The binder covered a patch of a DUF5062 domain-containing protein from Alteromonadaceae where helices met the loops beside them. The surface mixed hydrophobic side chains, charged groups and exposed backbone, and the binder was a nanobody, a single antibody domain with three binding loops, CDR1 to CDR3.

Target sequence: MKKLKNEQQLLKMAISVGETYAKNRGYDGFSQTMGQKEKVEIIYRLLVNDKLITALGNDSEDLLSMKHRLAVWIKNKLPANHALLK

Starting nanobody: QVQLVESGGGLVQAGGSLRLSCAASGISLKKSIMAWYRQDPGKQRALVARIIGSLLIKYDDSVKGRFTISRDNAKNTVHLQMNSLKPEDTAVYYCNAHDFSRGRDYWGQGTQVTVSS

Predicted complex (target, then binder):
Amino acid sequence: MKKLKNEQQLLKMAISVGETYAKNRGYDGFSQTMGQKEKVEIIYRLLVNDKLITALGNDSEDLLSMKHRLAVWIKNKLPANHALLK
Amino acid sequence: QVQLVESGGGLVQAGGSLRLSCAASGISLKKSIMAWYRQDPGKQRALVARIIGSLLIKYDDSVKGRFTISRDNAKNTVHLQMNSLKPEDTAVYYCNAHDFSRGRDYWGQGTQVTVSS
């Protein structure tokens, strides 16, 4: 798995956008005390359920890979001239 | 083998309550998205409630405030508490699991809920 440029910043954005996406789809339950690990897993599963990203393989479903999948997801939504993409 | 078994359905008067349970074997519900669906004759299954992770929950608008989905990962079960039941809640209710370990959905055989006026 190859890390993206600015992957940690892309991940933080993906979590924020993912929370907004979930709320717009009628989900409740995110809290400010919820840890990043739990948010990443929930958002990953929601995005797979809604077919916005493809599922990781059975042997590849770990936290690091979920984080990377979310970062790729948000990278693909950004305009090419975005500061995080250079 | 993966198996989902619903229970707790039956006949109840309007205004009453039922608690549906779904027991899973052969999969871990902790890594699954769990849901309850209903089906009317001749129609597609419709989402009633979905729970993602420990606390992210969505309800159909018609049941919000009356039904509560919950999960017990230690017992590998999911529940639907159905309060203030109305005749229009009459349907077959199905437990659904999307299992990320196997990349597929599993369904129970359904449990009938009948609400009389």

All structures and changes in binding were computed, and none was checked by measurement. Residues are numbered sequentially along each chain, not by an antibody scheme. Every edit was made in the nanobody, on the current lead, which at first was the starting sequence.

## Design 1: positions 31 and 50

Tyrosine replaced Lys31 in CDR1, whose backbone hydrogen-bonded to target Arg45, and valine replaced Arg50 in CDR2, which hydrogen-bonded to and lay against target Tyr27. The design was expected to be a much weaker binder, and no reliable bound arrangement emerged. Valine cannot reproduce arginine's side-chain hydrogen bond, but either edit could have been responsible.

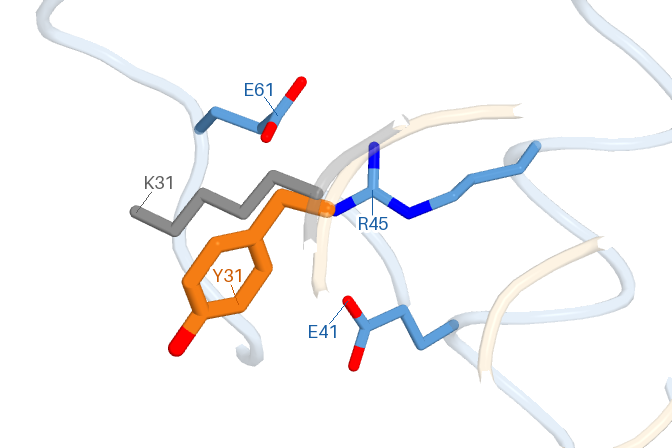
Tyrosine (orange) in place of Lys31 (gray), overlaid on the earlier pose, with target Glu41, Arg45 and Glu61 (blue). In every panel, a dashed line is a polar contact in that particular model; the text goes by what most predictions agree on, which may be fewer bonds.

## Design 2: position 100

Threonine was put in place of Phe100, a CDR3 residue resting on target Arg45 and Val48. The edit was predicted to be strongly beneficial, and this design became the current lead. Threonine kept both contacts and added a hydrogen bond to Arg45. A small polar side chain probably suited this partly charged spot better than a bulky ring.

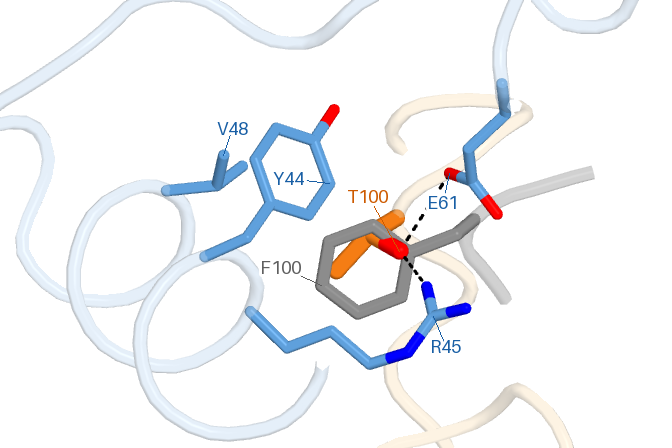
Threonine in place of Phe100, with target Arg45 and Val48.

## Design 3: position 58

Lys58 in CDR2 hydrogen-bonded to the backbone of target Arg25 and lay along Arg25, Gly26 and Tyr27. With glycine in its place, a much weaker binder was expected. Glycine only grazed Gly26 and Tyr27, suggesting that a long side chain was needed to reach this stretch.

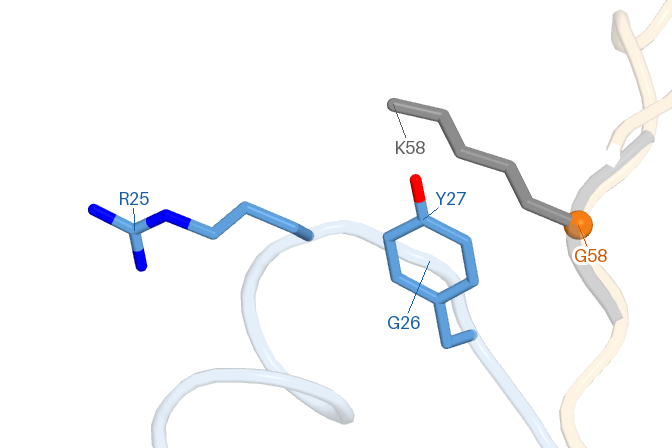
Glycine in place of Lys58, with target Arg25, Gly26 and Tyr27.

## Design 4: positions 56 and 58

Isoleucine replaced Leu56, which nestled among target Tyr27, Asp28, Gly29, Phe30 and Ile42, while valine replaced Lys58, the partner of target Arg25. Together they were predicted to be highly deleterious, leaving the binding geometry uncertain. Both new residues branch close to the backbone and may have fitted poorly, though their effects could not be separated.

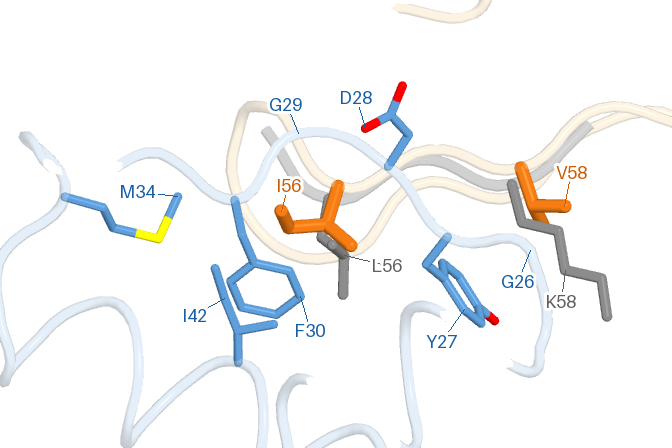
Isoleucine and valine in place of Leu56 and Lys58, with target Gly26 to Phe30 and Ile42.

## Design 5: position 100

Proline took the place of Thr100, which touched target Val48 and hydrogen-bonded to Arg45. This design was expected to be a far weaker binder. Proline retained only the Val48 contact, and the nanobody's Lys31 also lost its backbone bond to Arg45. The rigid ring may have shifted the loops away from that arginine.

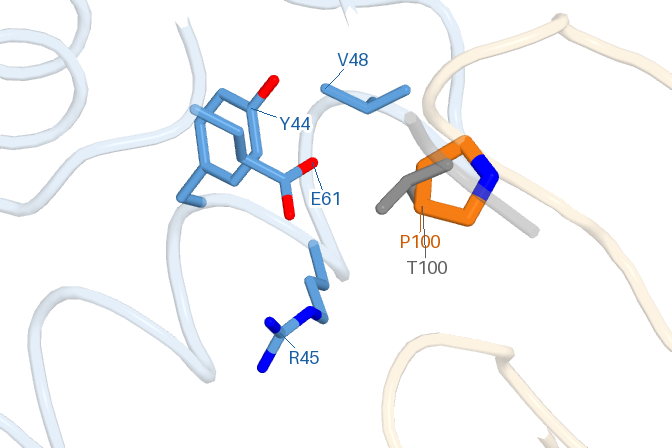
Proline in place of Thr100, with target Arg45 and Val48.

## Design 6: position 56

Tyrosine was tried in place of Leu56, between the target's Tyr27 to Phe30 loop and Ile42. The predicted effect was severely deleterious. The complex could not be modelled with confidence, perhaps because the larger ring did not fit the space leucine filled.

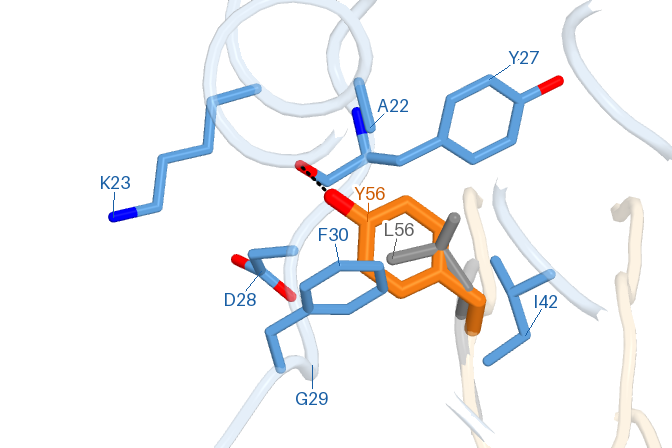
Tyrosine in place of Leu56, with target Tyr27 to Phe30 and Ile42.

## Design 7: position 54

Ser54 in CDR2, hydrogen-bonded to target Glu38, became asparagine. The edit was predicted to be neutral and was not retained. Asparagine made no lasting target contact, while the nanobody's Lys31 gained packing against Arg45. The Glu38 bond apparently contributed little, or its loss was offset.

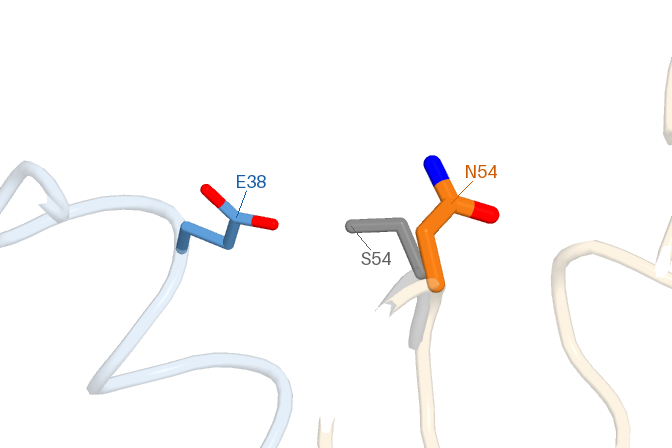
Asparagine in place of Ser54, with target Glu38.

## Design 8: positions 33 and 56

Tyrosine replaced Ile33, a CDR1 residue against target Arg45 and Asn49, and isoleucine replaced Leu56 beside the target's Tyr27 loop. A much weaker binder was expected, with no dependable placement on the target. Added bulk at 33 or altered branching at 56 could each have disturbed the fit.

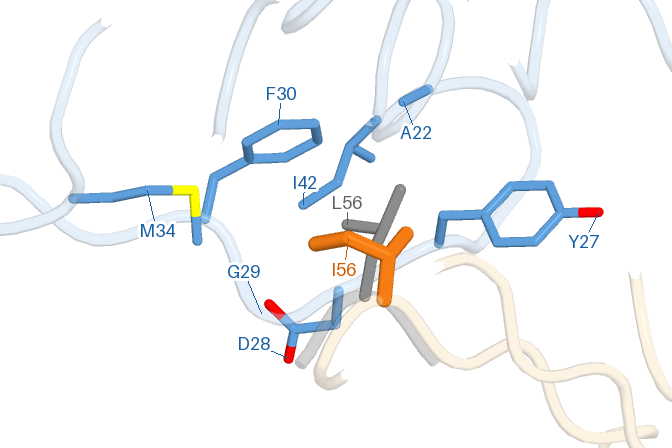
Isoleucine in place of Leu56, with target Tyr27 to Phe30 and Ile42.

## Design 9: position 52

Valine was put in place of Ile52 in CDR2, which touched target Tyr27, Ile42 and Leu46. The prediction was neutral, so isoleucine stayed. The shorter valine reached only Ile42, suggesting some slack in this hydrophobic contact.

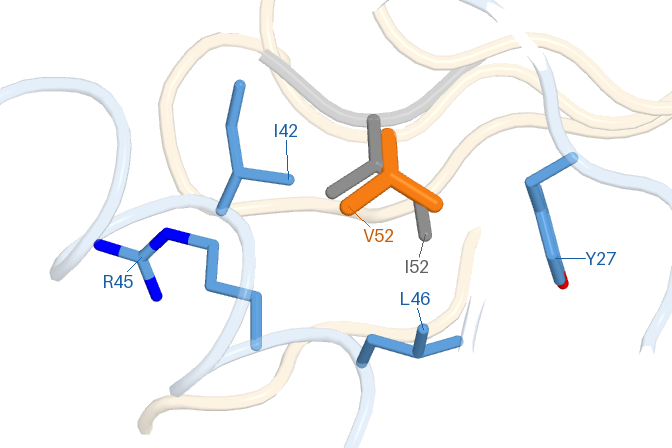
Valine in place of Ile52, with target Tyr27, Ile42 and Leu46.

## Design 10: position 31

Arginine replaced Lys31, whose backbone bonded to target Arg45. This edit was predicted to be neutral and was set aside. Arginine kept that bond and added a hydrogen bond to target Asn58 and a salt bridge to Glu61. Its positive charge also lay near Arg45, and repulsion may have cancelled the gains.

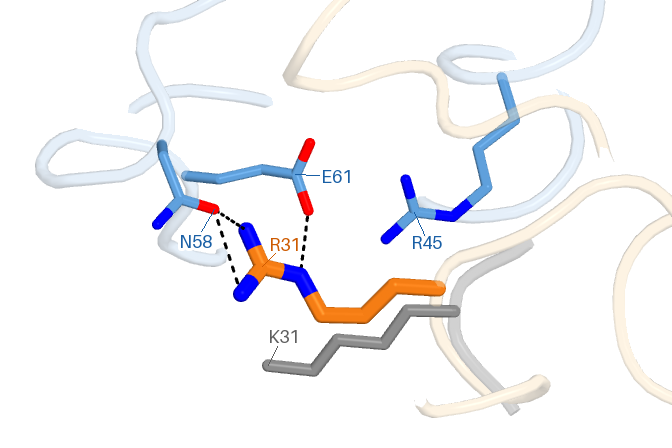
Arginine in place of Lys31, with target Arg45, Asn58 and Glu61.

## Design 11: position 58

Proline was substituted for Lys58, which ran along target Arg25 to Tyr27. The design was expected to be a much weaker binder. Proline merely brushed Gly26, and packing on target Arg45 passed from the nanobody's Ile33 to Lys31. Like glycine, proline probably lacked the reach to bond with the Arg25 backbone.

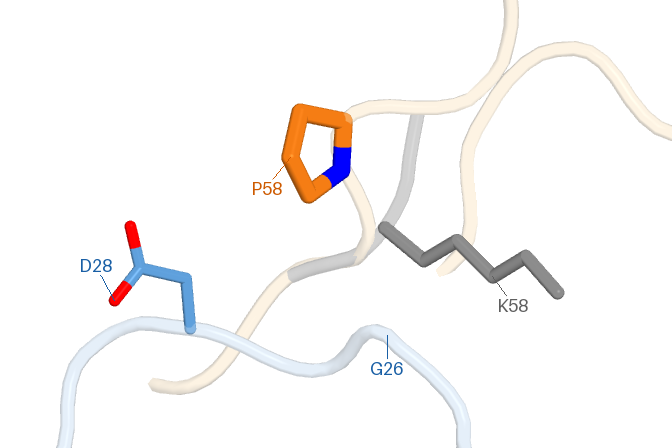
Proline in place of Lys58, the earlier binder overlaid on the new pose, with target Gly26 and Asp28.

## Design 12: position 33

Tyrosine alone replaced Ile33, next to target Arg45 and Asn49. The edit was predicted to be strongly deleterious, and no trustworthy pose was found. The ring was probably too large against this helix, and could by itself have accounted for design 8.

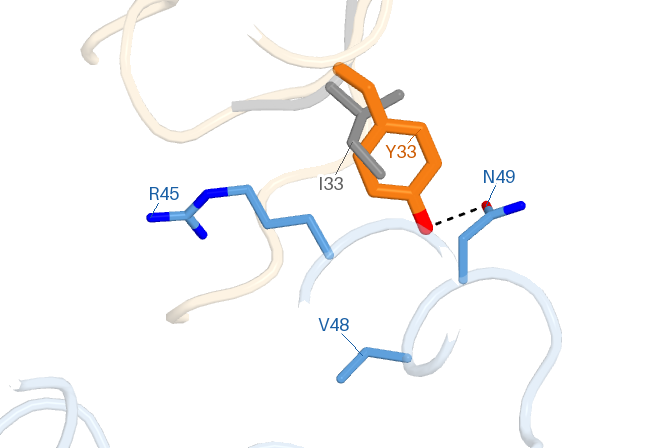
Tyrosine in place of Ile33, with target Arg45, Val48 and Asn49.

## Design 13: positions 56 and 58

Methionine replaced Leu56 and tryptophan replaced Lys58, the pair spanning target Arg25 to Phe30. A far weaker binder was expected. Methionine kept Tyr27, Phe30 and Ile42 and gained Ala22, but lost Asp28 and Gly29. Tryptophan still bonded to the Arg25 backbone and touched Gly26 and Tyr27. Preserving that bond was evidently not enough, though neither edit could be singled out.

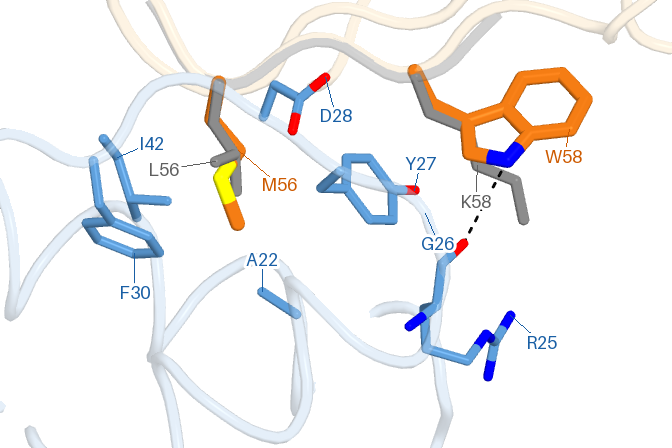
Methionine and tryptophan in place of Leu56 and Lys58, with target Ala22, Arg25, Tyr27, Phe30 and Ile42.

## Design 14: position 100

Serine took the place of Thr100, the neighbour of target Arg45 and Val48. The predicted effect was neutral, and threonine was kept. Serine touched only Val48, so the earlier gain over phenylalanine probably owed more to small size or polarity than to the Arg45 hydrogen bond.

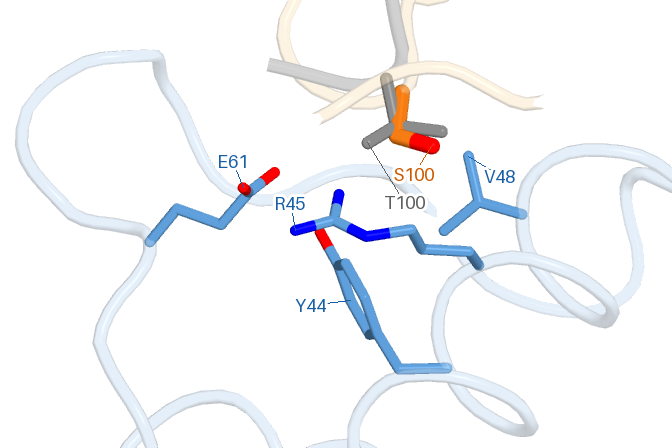
Serine in place of Thr100, with target Arg45 and Val48.

## Design 15: position 57

Ile57 in CDR2, which made a backbone-to-backbone hydrogen bond with target Asp28, became threonine. The design was expected to be a stronger binder and took over as the current lead. The bond persisted, and the nanobody's Lys31 gained packing on target Arg45. That contact had also appeared in neutral design 7, so the contacts did not clearly explain the improvement.

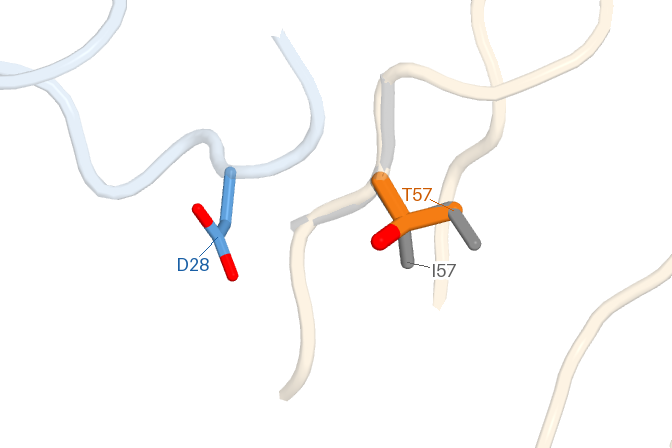
Threonine in place of Ile57, with target Asp28.

## Design 16: position 33

Valine replaced Ile33, against target Arg45 and Asn49. Predicted to be neutral, the edit was not carried forward. Valine held both contacts, while the nanobody's Lys31 bonded to target Asn58, its His98 touched Asn49 and its Thr100 touched Val48. A compact branched side chain seemed sufficient here.

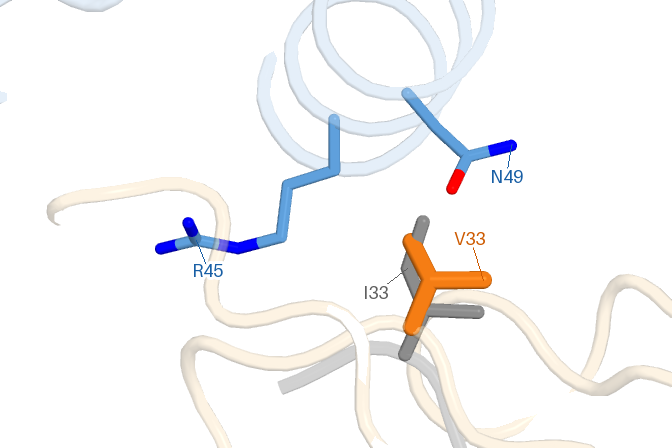
Valine in place of Ile33, with target Arg45 and Asn49.

## Design 17: positions 55 and 101

Serine replaced Leu55 in CDR2, which touched target Met34, and alanine replaced Ser101 in CDR3, which rested on and hydrogen-bonded to target Asn58. The pair was predicted to be beneficial, giving a new current lead. Ser55 bonded to the backbone of target Gly29, Ala101 kept only the packing on Asn58, and Thr100 lost its packing on target Arg45. The new bond may have helped, but neither edit was tested alone.

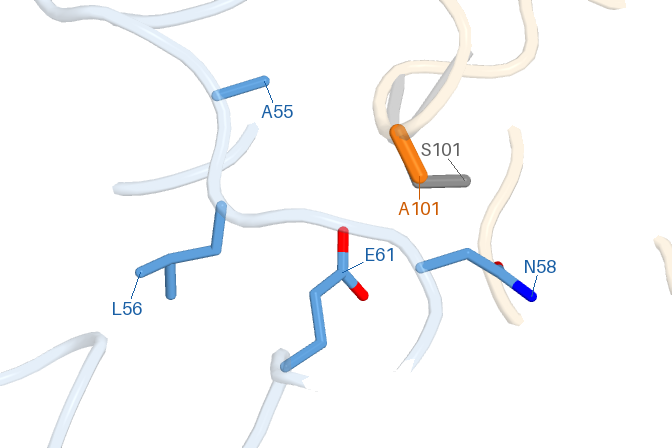
Alanine in place of Ser101, with target Ala55, Leu56, Asn58 and Glu61.

## Design 18: positions 31 and 57

Aspartate replaced Lys31, which lay against and bonded to target Arg45, and asparagine replaced Thr57, the backbone partner of target Asp28. The design was expected to be a much weaker binder and had no well-defined pose. Aspartate may have been repelled by target Glu61, or asparagine may have altered the CDR2 backbone.

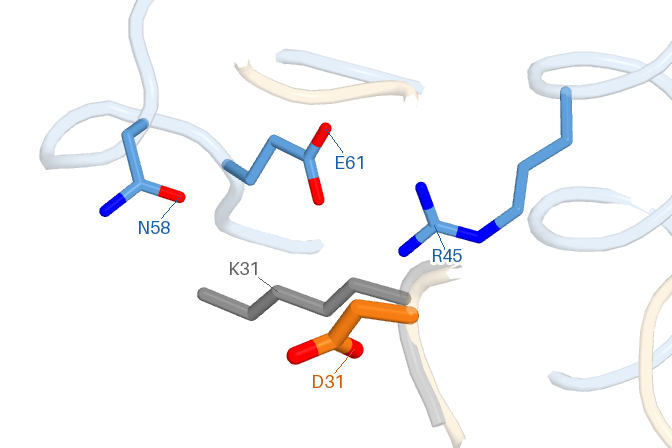
Aspartate in place of Lys31, overlaid on the earlier pose, with target Arg45, Asn58 and Glu61.

## The final design

Design 17 was the best overall, carrying Ser55, Thr57, Thr100 and Ala101. Its interface was modelled with confidence, and it was expected to be a much stronger binder than the starting nanobody.

Final nanobody: QVQLVESGGGLVQAGGSLRLSCAASGISLKKSIMAWYRQDPGKQRALVARIIGSSLTKYDDSVKGRFTISRDNAKNTVHLQMNSLKPEDTAVYYCNAHDTARGRDYWGQGTQVTVSS

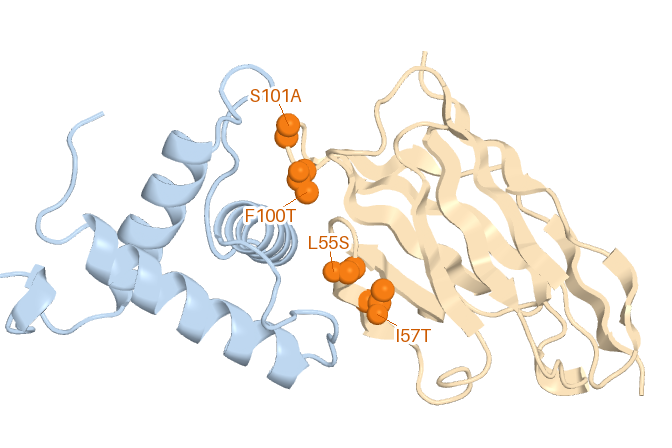
The final complex, with the target pale blue, the nanobody pale orange and the changed side chains as orange spheres.

## What the predictions favored

CDR2 carried most of the interface, along target Arg25 to Phe30. The predictions favored leucine at nanobody position 56, against that loop and target Ile42, and lysine at 58, reaching the Arg25 backbone. Every design that changed either was expected to be much weaker, including tyrosine alone at 56 and glycine or proline alone at 58. Threonine was preferred to isoleucine at 57, and Ser55 was favored jointly with Ala101. Arg50 bonded to target Tyr27 but was never tested alone. Position 52 tolerated valine, and 54 tolerated asparagine.

Around target Arg45, Val48 and Asn49, the predictions favored compact side chains: isoleucine or valine at nanobody position 33, and threonine or serine at 100. Tyrosine at 33 and phenylalanine or proline at 100 were the choices to avoid. Lysine and arginine served equally at 31, where the hydrogen bond to Arg45 came from the backbone.